User: The target is a type III secretion system SseB-like protein from Actinomycetes: MSQQPERPPGPPITEEMREQARQTPDSWLYIVDPGYQESGENIPPEGVVGAYRIDSEGEIDEEFHHNDEYEPSEQSITMPEPTNELERVLQRVATGEAPEADLPPAVLDSDLLLYAPETDDDAIYAAEMTDGSRLVPACTSVARVPEGWPGYRTVPGSALPELLDGLDLGLNLDEGLRAVIPHSVIMETAASRG

The starting antibody Fv, with each chain numbered sequentially, is: VH: QVQLVQSGAEVKKPGASVKVSCKASGYLDFNPKVNWVRQAPGQGLEWMGWIDPDDGDTNYAQKVQGRVTMTADTSTSTAYMDLRSLRSDDTAVYYCARPPNLFHKGVMAVWGQGTTVTVSS VL: DIVMTQTPLSLSVTPGQPASISCKSSQSPPKFNIETYAYWYLQKPGQPPQLLIYKTSNRASGVPDRFSGSGSGTDFTLKISRVEAEDVGIYYCMQRHFSTPTFGQGTKVEIK

This is the structural model for those sequences.
């Protein structure tokens, strides 16, 4: 067994669930996102969070089977509230509602918080990735700045073509939704706006 | 468009191990599950398992359970598949595949070019 | 343990003619209004698989409208209204039961 994070458990198994399971041996107990239950009758596959197995004796197996097709309803959304347009574009790209090509222009139109050892330091600082590559760490808003950062420098995205000096831009590297945009792409995007 | 680029072909002897890498090249990384699918010569597609880079969770096909380890390095957008105790019937092309975005989680739309692994005595 | 059974296993088609591929899942029909999706892939000679149809009937980006998918329950169908030379290859259906994908055995489509 490798060192793995604990898996999220399924919802608590109640006595009502156990009573229902005893009536339906050799079946599944489906867990449905409450946002999909408004009509109550035609639940699509993407509305199912997962299921518990009910064995031949009517006992619930406590292993929760997560559904990879599950799409959280609006009341179950877990993405952070976006604080600006760049963060809205990031989320739209992540959900397939917008192409990746929308990201470089949105970066150029936004203020970015570049990593610095002291607030308002004018230098550009690079982080080294595990493969030896180097990039400039930045955050899309104050809300995304990690507690461990000693400081940051706010720059307009329009300054990035000159500032990055051949280094790629790394956005929100400590978050689950992160981006790496090549310096060449930032320069191409800026040039196309001429 | 995200592309998946896999490591090069490998020739191994029975009993050895192989580690195949799969690197994503798009701008955005949302740590999607990465599936591994293999195809023996003249045969169909066989799912081997997936790795969830967010929490390190894995799900392995019964046929390879105990011989495979799937890992991921989120800082480089790279997934790995390590298959041990190789046998001649492990000779196959190994593919990685993943969803294109967060809302199409069940959709293996993006595929690597494949890595040929040959196991011969 | 889901088994996906494709028929036919091989299909030889005159260019311009229609083709139809059936895929049957061993998974029982869902209870309590829960449906199961099918997915279709084409593997052209010498290439990795490519997605054609997702969620039973939706064409993937760039897939011509001569491809259509349909079905429900355990029975799914891929149709090609007019087979072209570029359509040769092996077609696979796939279904996921929760987190575990299962592929059909494949259908080879050739031009007569």
């Amino acid at each position: 067994m490798s060192q793995q994070p604990e898996r999220p458990p399924g919802p608590p198994i109640t006595e009502e669930m156990r009573e229902q399971a005893r009536q339906t041996p050799d079946s599944w107990l489906y867990i449905v996102d409450p946002g999909y239950q408004e009509s109550g009758e035609n639940i699509p596959p993407e509305g199912v969070v997962g299921a518990y197995r009910i064995d031949s004796e009517g006992e619930i197996d406590e292993e929760f089977h997560h559904n990879d097709e599950y799409e959280p309803s609006e009341q179950s959304i877990t993405m952070p509230e976006p604080t600006n347009e760049l963060e809205r574009v990031l989320q739209r790209v992540a959900t397939g509602e917008a192409p990746e090509a929308d990201l470089p222009p949105a970066v150029l139109d936004s203020d970015l918080l570049l990593y610095a050892p002291e607030t308002d330091d004018d230098a550009i600082y690079a982080a080294e990735m595990t493969d030896g590559s180097r990039l400039v760490p930045a955050c899309t808003s104050v809300a995304r700045v990690p507690e461990g950062w000693p400081g940051y420098r706010t720059v307009p995205g329009s300054a990035l073509p000159e500032l990055l000096d051949g280094l790629d831009l790394g956005l929100n590297l400590d978050e689950g939704l992160r981006a790496v945009i090549p310096h060449s792409v930032i320069m191409e995007t800026a040039a196309s706006r001429g | 468009q995200v592309q998946l680029v896999q490591s090069g072909a490998e020739v191994k002897k029975p009993g050895a191990s192989v580690k195949v890498s799969c690197k994503a090249s798009g701008y955005l990384d949302f740590n999607p599950k990465v599936n591994w699918v293999r195809q023996a010569p003249g045969q169909g597609l066989e799912w081997m398992g997936w790795i969830d880079p967010d929490d390190g969770d894995t799900n392995y096909a019964q046929k390879v359970q105990g011989r495979v380890t799937m890992t991921a390095d989120t800082s480089t957008s790279t997934a790995y598949m390590d298959l041990r105790s190789l046998r001649s019937d492990d000779t196959a092309v190994y593919y990685c595949a993943r969803p294109p975005n967060l809302f199409h989680k069940g959709v293996m739309a993006v595929w690597g070019q494949g890595t040929t692994v040959t196991v011969s005595s | 343990d889901i088994v996906m059974t494709q028929t036919p296993l091989s299909l030889s088609v005159t260019p311009g003619q229609p083709a139809s591929i059936s895929c049957k899942s061993s998974q029982s029909p869902p209870k309590f209004n829960i449906e199961t999706y099918a997915y279709w892939y084409l593997q052209k000679p010498g290439q990795p698989p490519q997605l054609l149809i997702y969620k039973t009937s939706n064409r993937a980006s760039g897939v011509p409208d001569r491809f259509s998918g349909s079905g429900s329950g355990t029975d799914f169908t891929l149709k090609i209204s007019r087979v072209e030379a570029e359509d040769v290859g092996i077609y696979y259906c796939m279904q996921r039961h929760f987190s575990t994908p299962t592929f059909g055995q494949g259908t080879k489509v050739e031009i007569k």

Model: Every structure and effect on binding described here comes from computation, not from experiment.

User: Light His97 rests against target Trp28. Is complex formation favoured or disfavoured by light H97L?

Model: Disfavoured, by prediction, so the starting design remains the parent. The mutant has no reliable pose. Histidine's flat ring may suit the tryptophan better than a branched aliphatic group does.

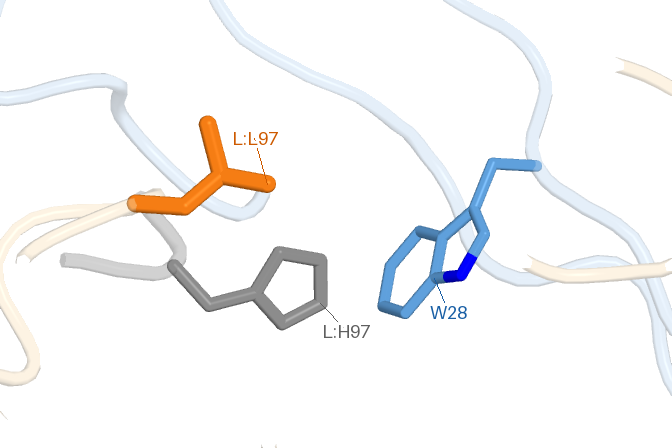
Light H97L beside target Trp28, laid onto the parent's pose, with the old side chain gray, the new one orange and target residues blue. In every panel, a dashed line is a polar contact in that particular model; the text goes by what most predictions agree on, which may be fewer bonds.

User: Heavy Lys105 only grazes target Asp68. Does heavy K105T make the antibody a weaker binder?

Model: Yes, it is predicted to be weaker, and the parent stays. The mutant cannot be placed with confidence. A long, positive side chain may help near this acidic loop even with little direct contact.

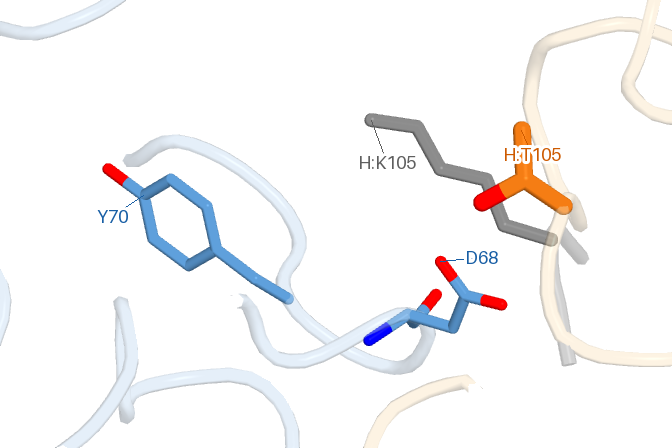
Heavy K105T laid onto the parent's pose, with target Asp68 and Tyr70.

User: Light Lys55 forms a salt bridge with target Glu71. Would light K55F be a gain or a loss for binding?

Model: Neither one, as modelled, so the parent is unchanged. Phenylalanine finds no lasting contact, while light Arg96 now meets target Glu69. The bridge may be worth little, or the new contact may offset its loss.

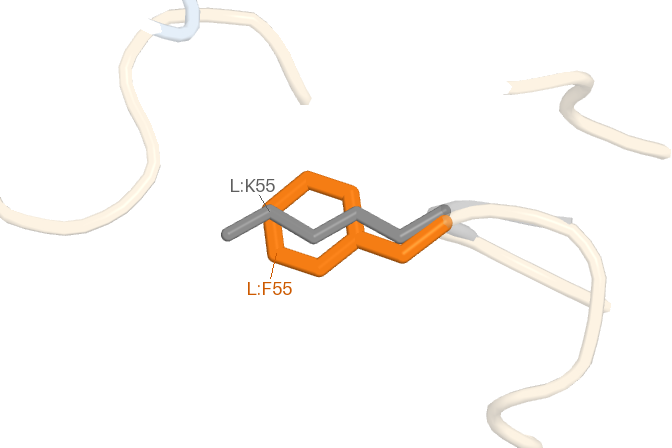
Light K55F, with the parent laid onto the new pose and no target residue close enough to draw.

User: Heavy Tyr27 lies against target Glu100, Pro104, Pro182 and Val185, and its backbone hydrogen-bonds to Glu100 and Val180. Heavy Y27I: keep or toss?

Model: Toss; predicted binding worsens. No trustworthy pose emerges. Isoleucine is hydrophobic, but probably cannot span this proline- and valine-lined surface as a broad aromatic ring does.

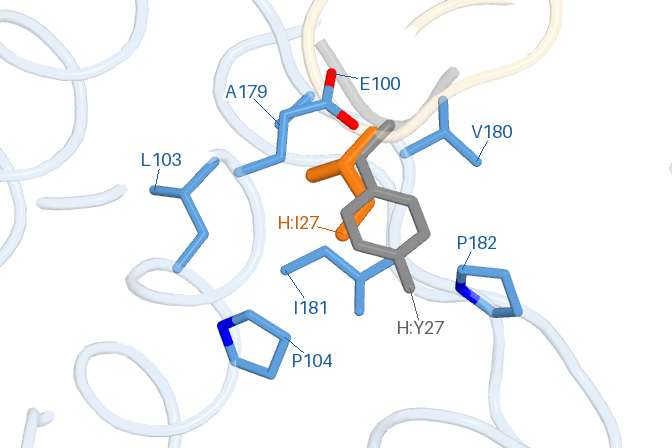
Heavy Y27I among target Glu100, Leu103, Pro104, Val180 and Pro182.

User: Heavy Asp29 shares a backbone hydrogen bond with target Arg178. How would you describe the impact of heavy D29L on binding?

Model: Negative, most likely, according to the prediction, so aspartate stays. The mutant's placement is uncertain. Leucine could make the same backbone bond, which suggests that the negative charge beside the arginine is what it lacks.

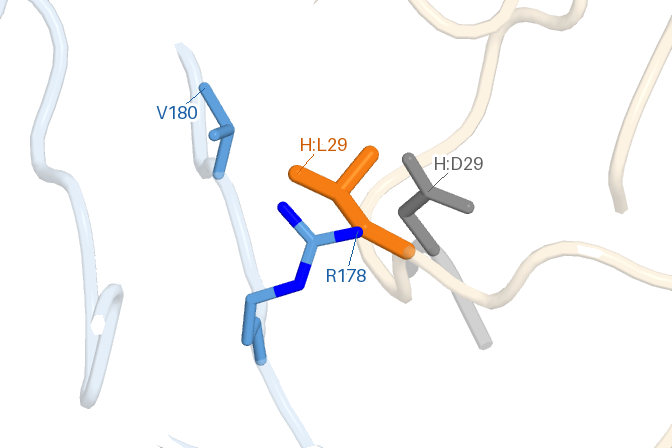
Heavy D29L with target Arg178 and Val180.

User: Heavy Leu102 sits on target Ala94, and their backbones hydrogen-bond. Does heavy L102M favour or disfavour complex formation?

Model: It is computed to disfavour it, and leucine is retained. With no dependable pose, contacts cannot explain why. Leucine's compact, branched shape may fit this helix better than flexible methionine.

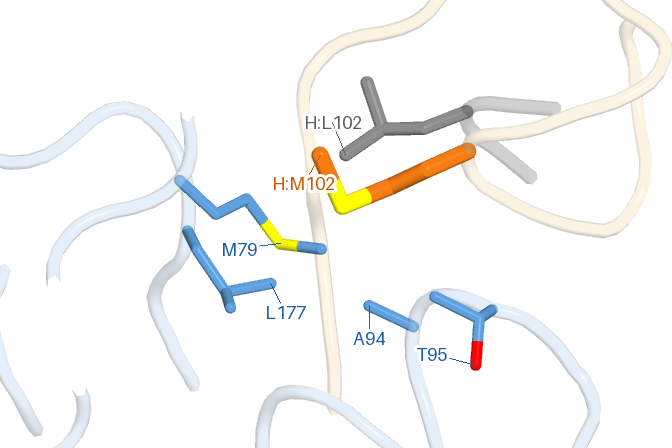
Heavy L102M with target Met79, Ala94, Thr95 and Leu177.

User: Light Lys31 just brushes target Tyr30. Does light K31P weaken binding?

Model: No, predicted binding is far stronger, and this mutant becomes the parent. Proline settles against target Tyr30, while light Arg96 and Ser99 gain contacts with target Glu69 and Asp68, respectively. Proline rings pack well on aromatic faces, and the restricted backbone may also hold CDR-L1 in a suitable shape.

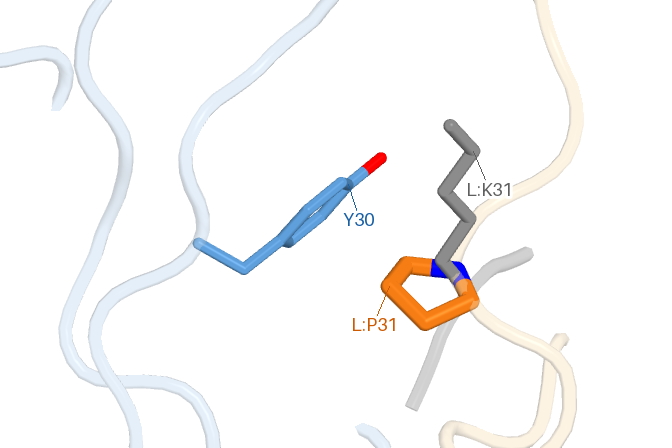
Light K31P beside target Tyr30.

User: Heavy Asn31 hydrogen-bonds to target Arg178. Would heavy N31D be a gain or a loss?

Model: A predicted loss, so asparagine stays. Aspartate holds no steady contact, and the pose shifts: CDR-H3 picks up target Glu128, Met129 and Asp174, while heavy Tyr27 loses target Glu100 and Leu103. An acid near arginine looks attractive, but a neutral amide may fit better with heavy Asp29 already close by.

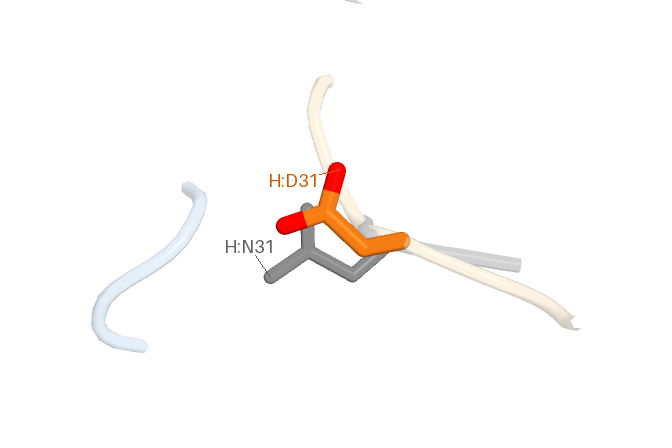
Heavy N31D, with the parent laid onto the new pose and no target residue within drawing range.

User: Besides that bond from heavy Asn31 to target Arg178, light Ser28 skims target Asp26 and Tyr30. Heavy N31W/light S28G: keep or toss?

Model: Toss; modelled binding is far worse. Tryptophan leans on target Arg178 without the hydrogen bond, and glycine has no stable contact. The missing bond, the added bulk or a looser CDR-L1 could each contribute, and the pair does not separate them.

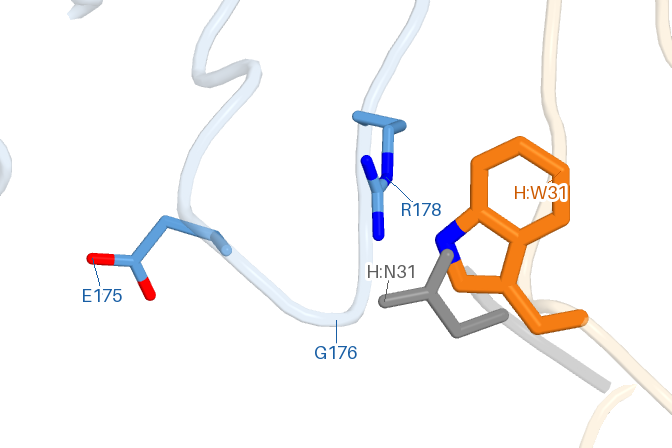
Heavy N31W with target Glu175, Gly176 and Arg178.

User: Heavy Leu28 contacts target Val93, Ala94 and Leu177, with its backbone bonded to Glu100. How would you describe the impact of heavy L28V?

Model: Positive, the prediction says, and this is the new parent. Valine keeps the backbone bond and nestles against target Leu90, Val93 and Ala94, although heavy Tyr27 loses touch with target Leu103. The shorter hydrophobic side chain probably seats more comfortably against this helix.

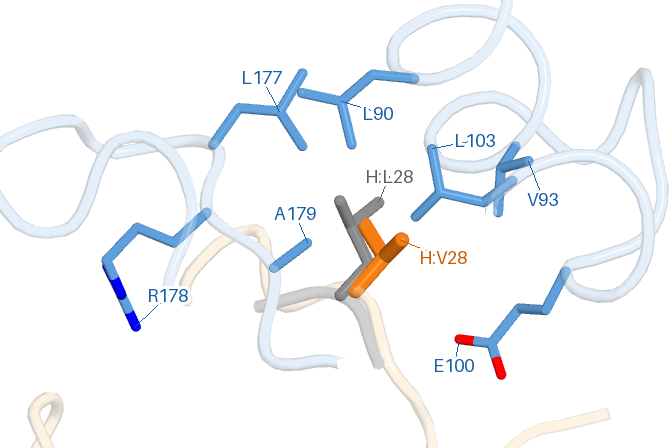
Heavy L28V among target Leu90, Val93, Glu100, Leu103 and Leu177.

User: Heavy Phe103 touches target Ile77, Thr95 and Glu97, and light Arg96 forms a salt bridge with target Glu69. Is complex formation favoured or disfavoured by heavy F103G/light R96H?

Model: Strongly disfavoured in the prediction, so the parent stands. The antibody adopts a different pose, with glycine scarcely reaching target Met129 and Thr130, and histidine contacting Glu69 through a hydrogen bond in place of the salt bridge. Losing bulk and charge together may unseat the loops, though neither substitution can be blamed alone.

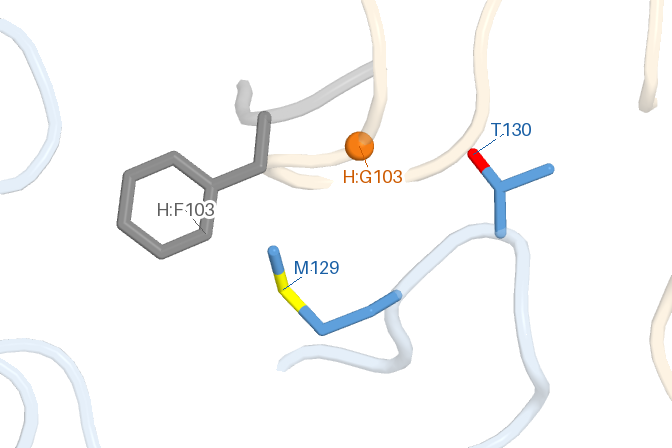
Heavy F103G with target Met129 and Thr130, the parent laid onto the new pose.

User: Heavy Phe103 still has those contacts, and light Ile34 touches target Tyr30, Ile43 and Val48. Does heavy F103R/light I34V make a weaker binder?

Model: No, a stronger one by prediction, and both substitutions enter the parent. Arginine keeps target Thr95 and forms a salt bridge with Glu97, while valine retains only Val48. Elsewhere, heavy Asp55 reaches target Glu6, light Lys55 bridges to target Glu71, and light Glu35 loses target Ile43. The new charge pairing is a plausible reason, but neither substitution is tested alone.

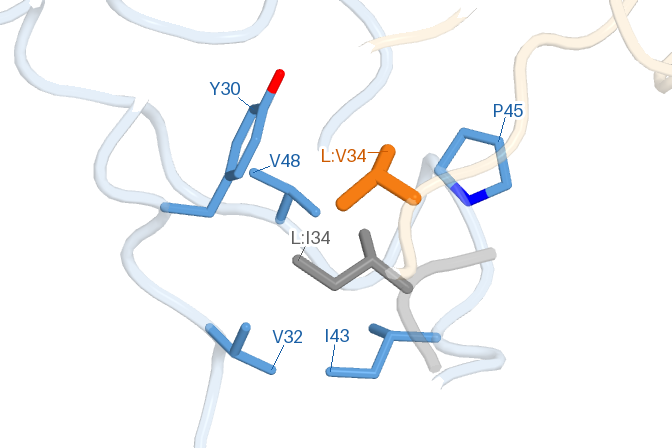
Light I34V with target Tyr30, Val32, Ile43, Pro45 and Val48.

User: Heavy Asp29 now holds target Arg178 through packing and a salt bridge as well as the backbone bond. Would heavy D29V be a gain or a loss?

Model: A large computed loss, so it is dropped. Valine preserves the backbone bond and packing, but not the salt bridge. Heavy Asn31 also loses its bond to target Arg178, and heavy Lys33 and Leu102 stop packing against target Asp68 and Thr95, respectively. Together with heavy D29L, this points to the charge as the important feature.

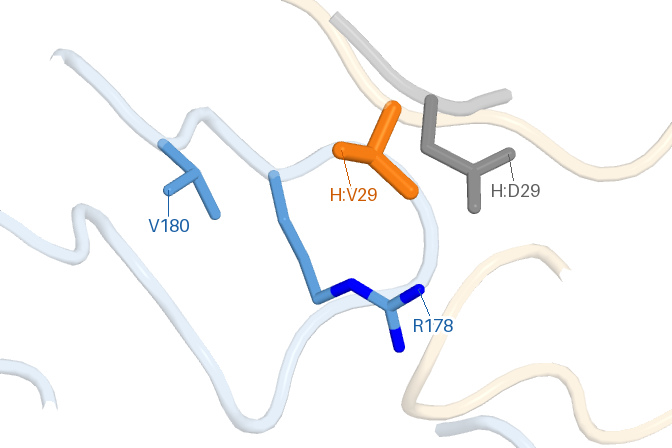
Heavy D29V with target Arg178 and Val180.

User: Light Tyr39 lies against target Glu69. Light Y39L: keep or toss, binding-wise?

Model: Either. Expected binding is about the same, so the parent keeps tyrosine. Leucine makes no persistent contact. Heavy Trp50 gains a hydrogen bond to target Asp68 and light His97 meets target Trp28, while heavy Asp55 leaves target Glu6 and heavy Lys33 moves clear of the like-charged target Arg7. These small changes may cancel out.

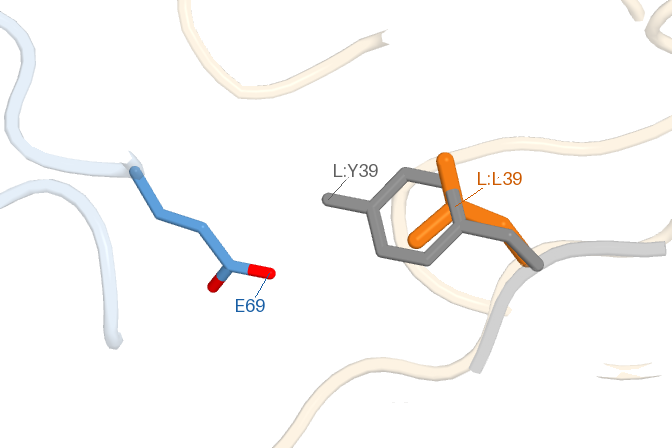
Light Y39L beside target Glu69.

User: Heavy Val28 sits against target Leu90 and Val93 with its backbone bonded to Glu100, and heavy Trp50 only skirts target Arg7 and Asp68. What is the impact of heavy V28K/heavy W50Q?

Model: Strongly negative, as predicted, and neither is carried forward. No convincing pose is found. Putting lysine's charge into a hydrophobic patch is probably costly, but removing tryptophan could also disturb the antibody's own loop packing.

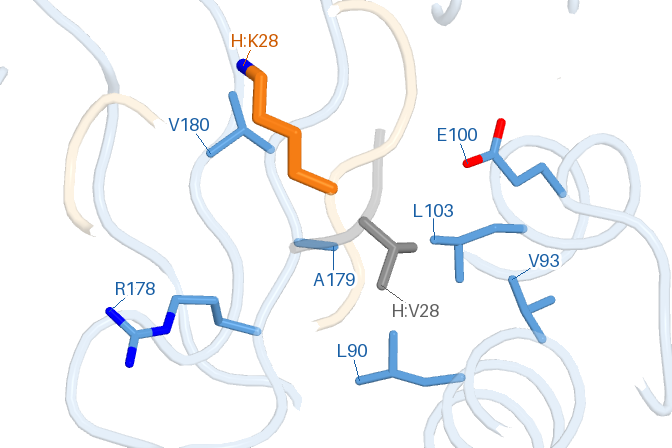
Heavy V28K among target Leu90, Val93, Glu100, Leu103 and Val180.

User: Light Pro30 rests on target Tyr30. Light Phe98 contacts target Trp28, Tyr30, Ala51, His66 and Asn67, with a backbone bond to Asp68. Does light P30V/light F98L favour or disfavour the complex?

Model: It is predicted to disfavour it, leaving the parent in place. Valine hardly reaches target Tyr30. Leucine keeps the backbone bond and much of the packing, but trades target Tyr30 and His66 for Gly50 and His65. New contacts elsewhere with target Ile43, Pro44 and Ile77 do not compensate, and one with Glu6 is lost. Both substitutions loosen the hold on Tyr30, a possible shared cause.

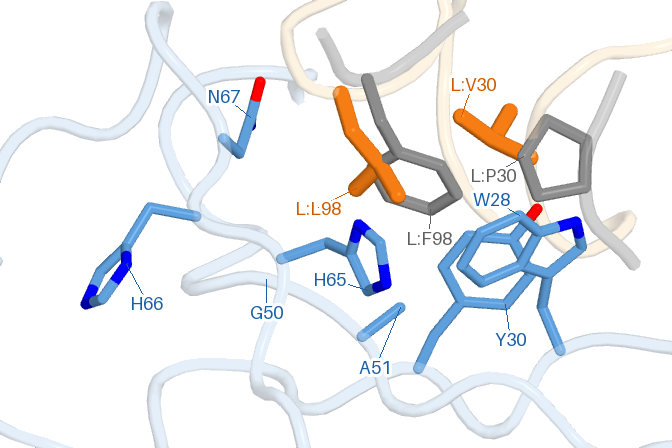
Light P30V/light F98L with target Trp28, Tyr30, Gly50, Ala51, His65, His66 and Asn67.

User: Heavy Leu102 now touches target Ala94 and Thr95, still with its backbone bond to Ala94. Does heavy L102H make a weaker binder?

Model: Yes, far weaker in the model, so leucine stays. Histidine has no settled contact. Heavy Val28 loses its bond to target Glu100, and heavy Asp29 its packing and salt bridge with target Arg178, although the light chain picks up target Ile43 and Gly50. Since methionine also fares worse, leucine's shape seems to matter, perhaps helping to keep CDR-H1 seated too.

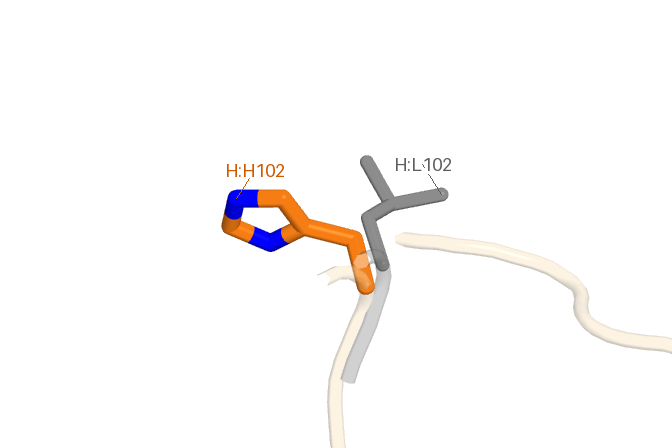
Heavy L102H, with the parent laid onto the new pose and no target residue near enough to draw.

User: Which design comes out best overall?

Model: The one carrying heavy L28V/heavy F103R/light K31P/light I34V. It is predicted to bind far better than the start, with a confidently modelled interface: VH: QVQLVQSGAEVKKPGASVKVSCKASGYVDFNPKVNWVRQAPGQGLEWMGWIDPDDGDTNYAQKVQGRVTMTADTSTSTAYMDLRSLRSDDTAVYYCARPPNLRHKGVMAVWGQGTTVTVSS VL: DIVMTQTPLSLSVTPGQPASISCKSSQSPPPFNVETYAYWYLQKPGQPPQLLIYKTSNRASGVPDRFSGSGSGTDFTLKISRVEAEDVGIYYCMQRHFSTPTFGQGTKVEIK

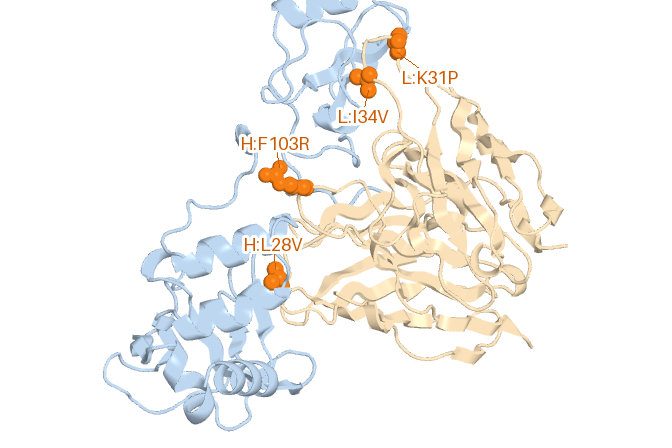
The whole final complex, with the target pale blue, the antibody pale orange and side chains that differ from the start as orange spheres.

User: What does this target want from a binder?

Model: The predictions favour a CDR-H1 that pairs its backbone with the target strand at Arg178 and Val180. On the heavy chain, that goes with an aromatic Tyr27, a small hydrophobic Val28, an acidic Asp29 and a neutral, hydrogen-bonding Asn31. In CDR-H3, they favour heavy Leu102 against target Ala94 and a positive heavy Lys105. Heavy Arg103, facing target Glu97, is supported only in combination with light Val34.

The light chain does best with rings around target Trp28 and Tyr30: light Pro31 most clearly, His97 as well, and Pro30 and Phe98 on joint evidence. Light Tyr39 and Lys55 each tolerate the one replacement tried.

The predictions argue against hydrophobic replacements for heavy Asp29, an extra acid at heavy position 31, and methionine or histidine in place of heavy Leu102. Paired substitutions also caution, less directly, against a charge at heavy position 28, bulk at heavy position 31, and stripping the side chain from heavy position 103 while giving up light Arg96.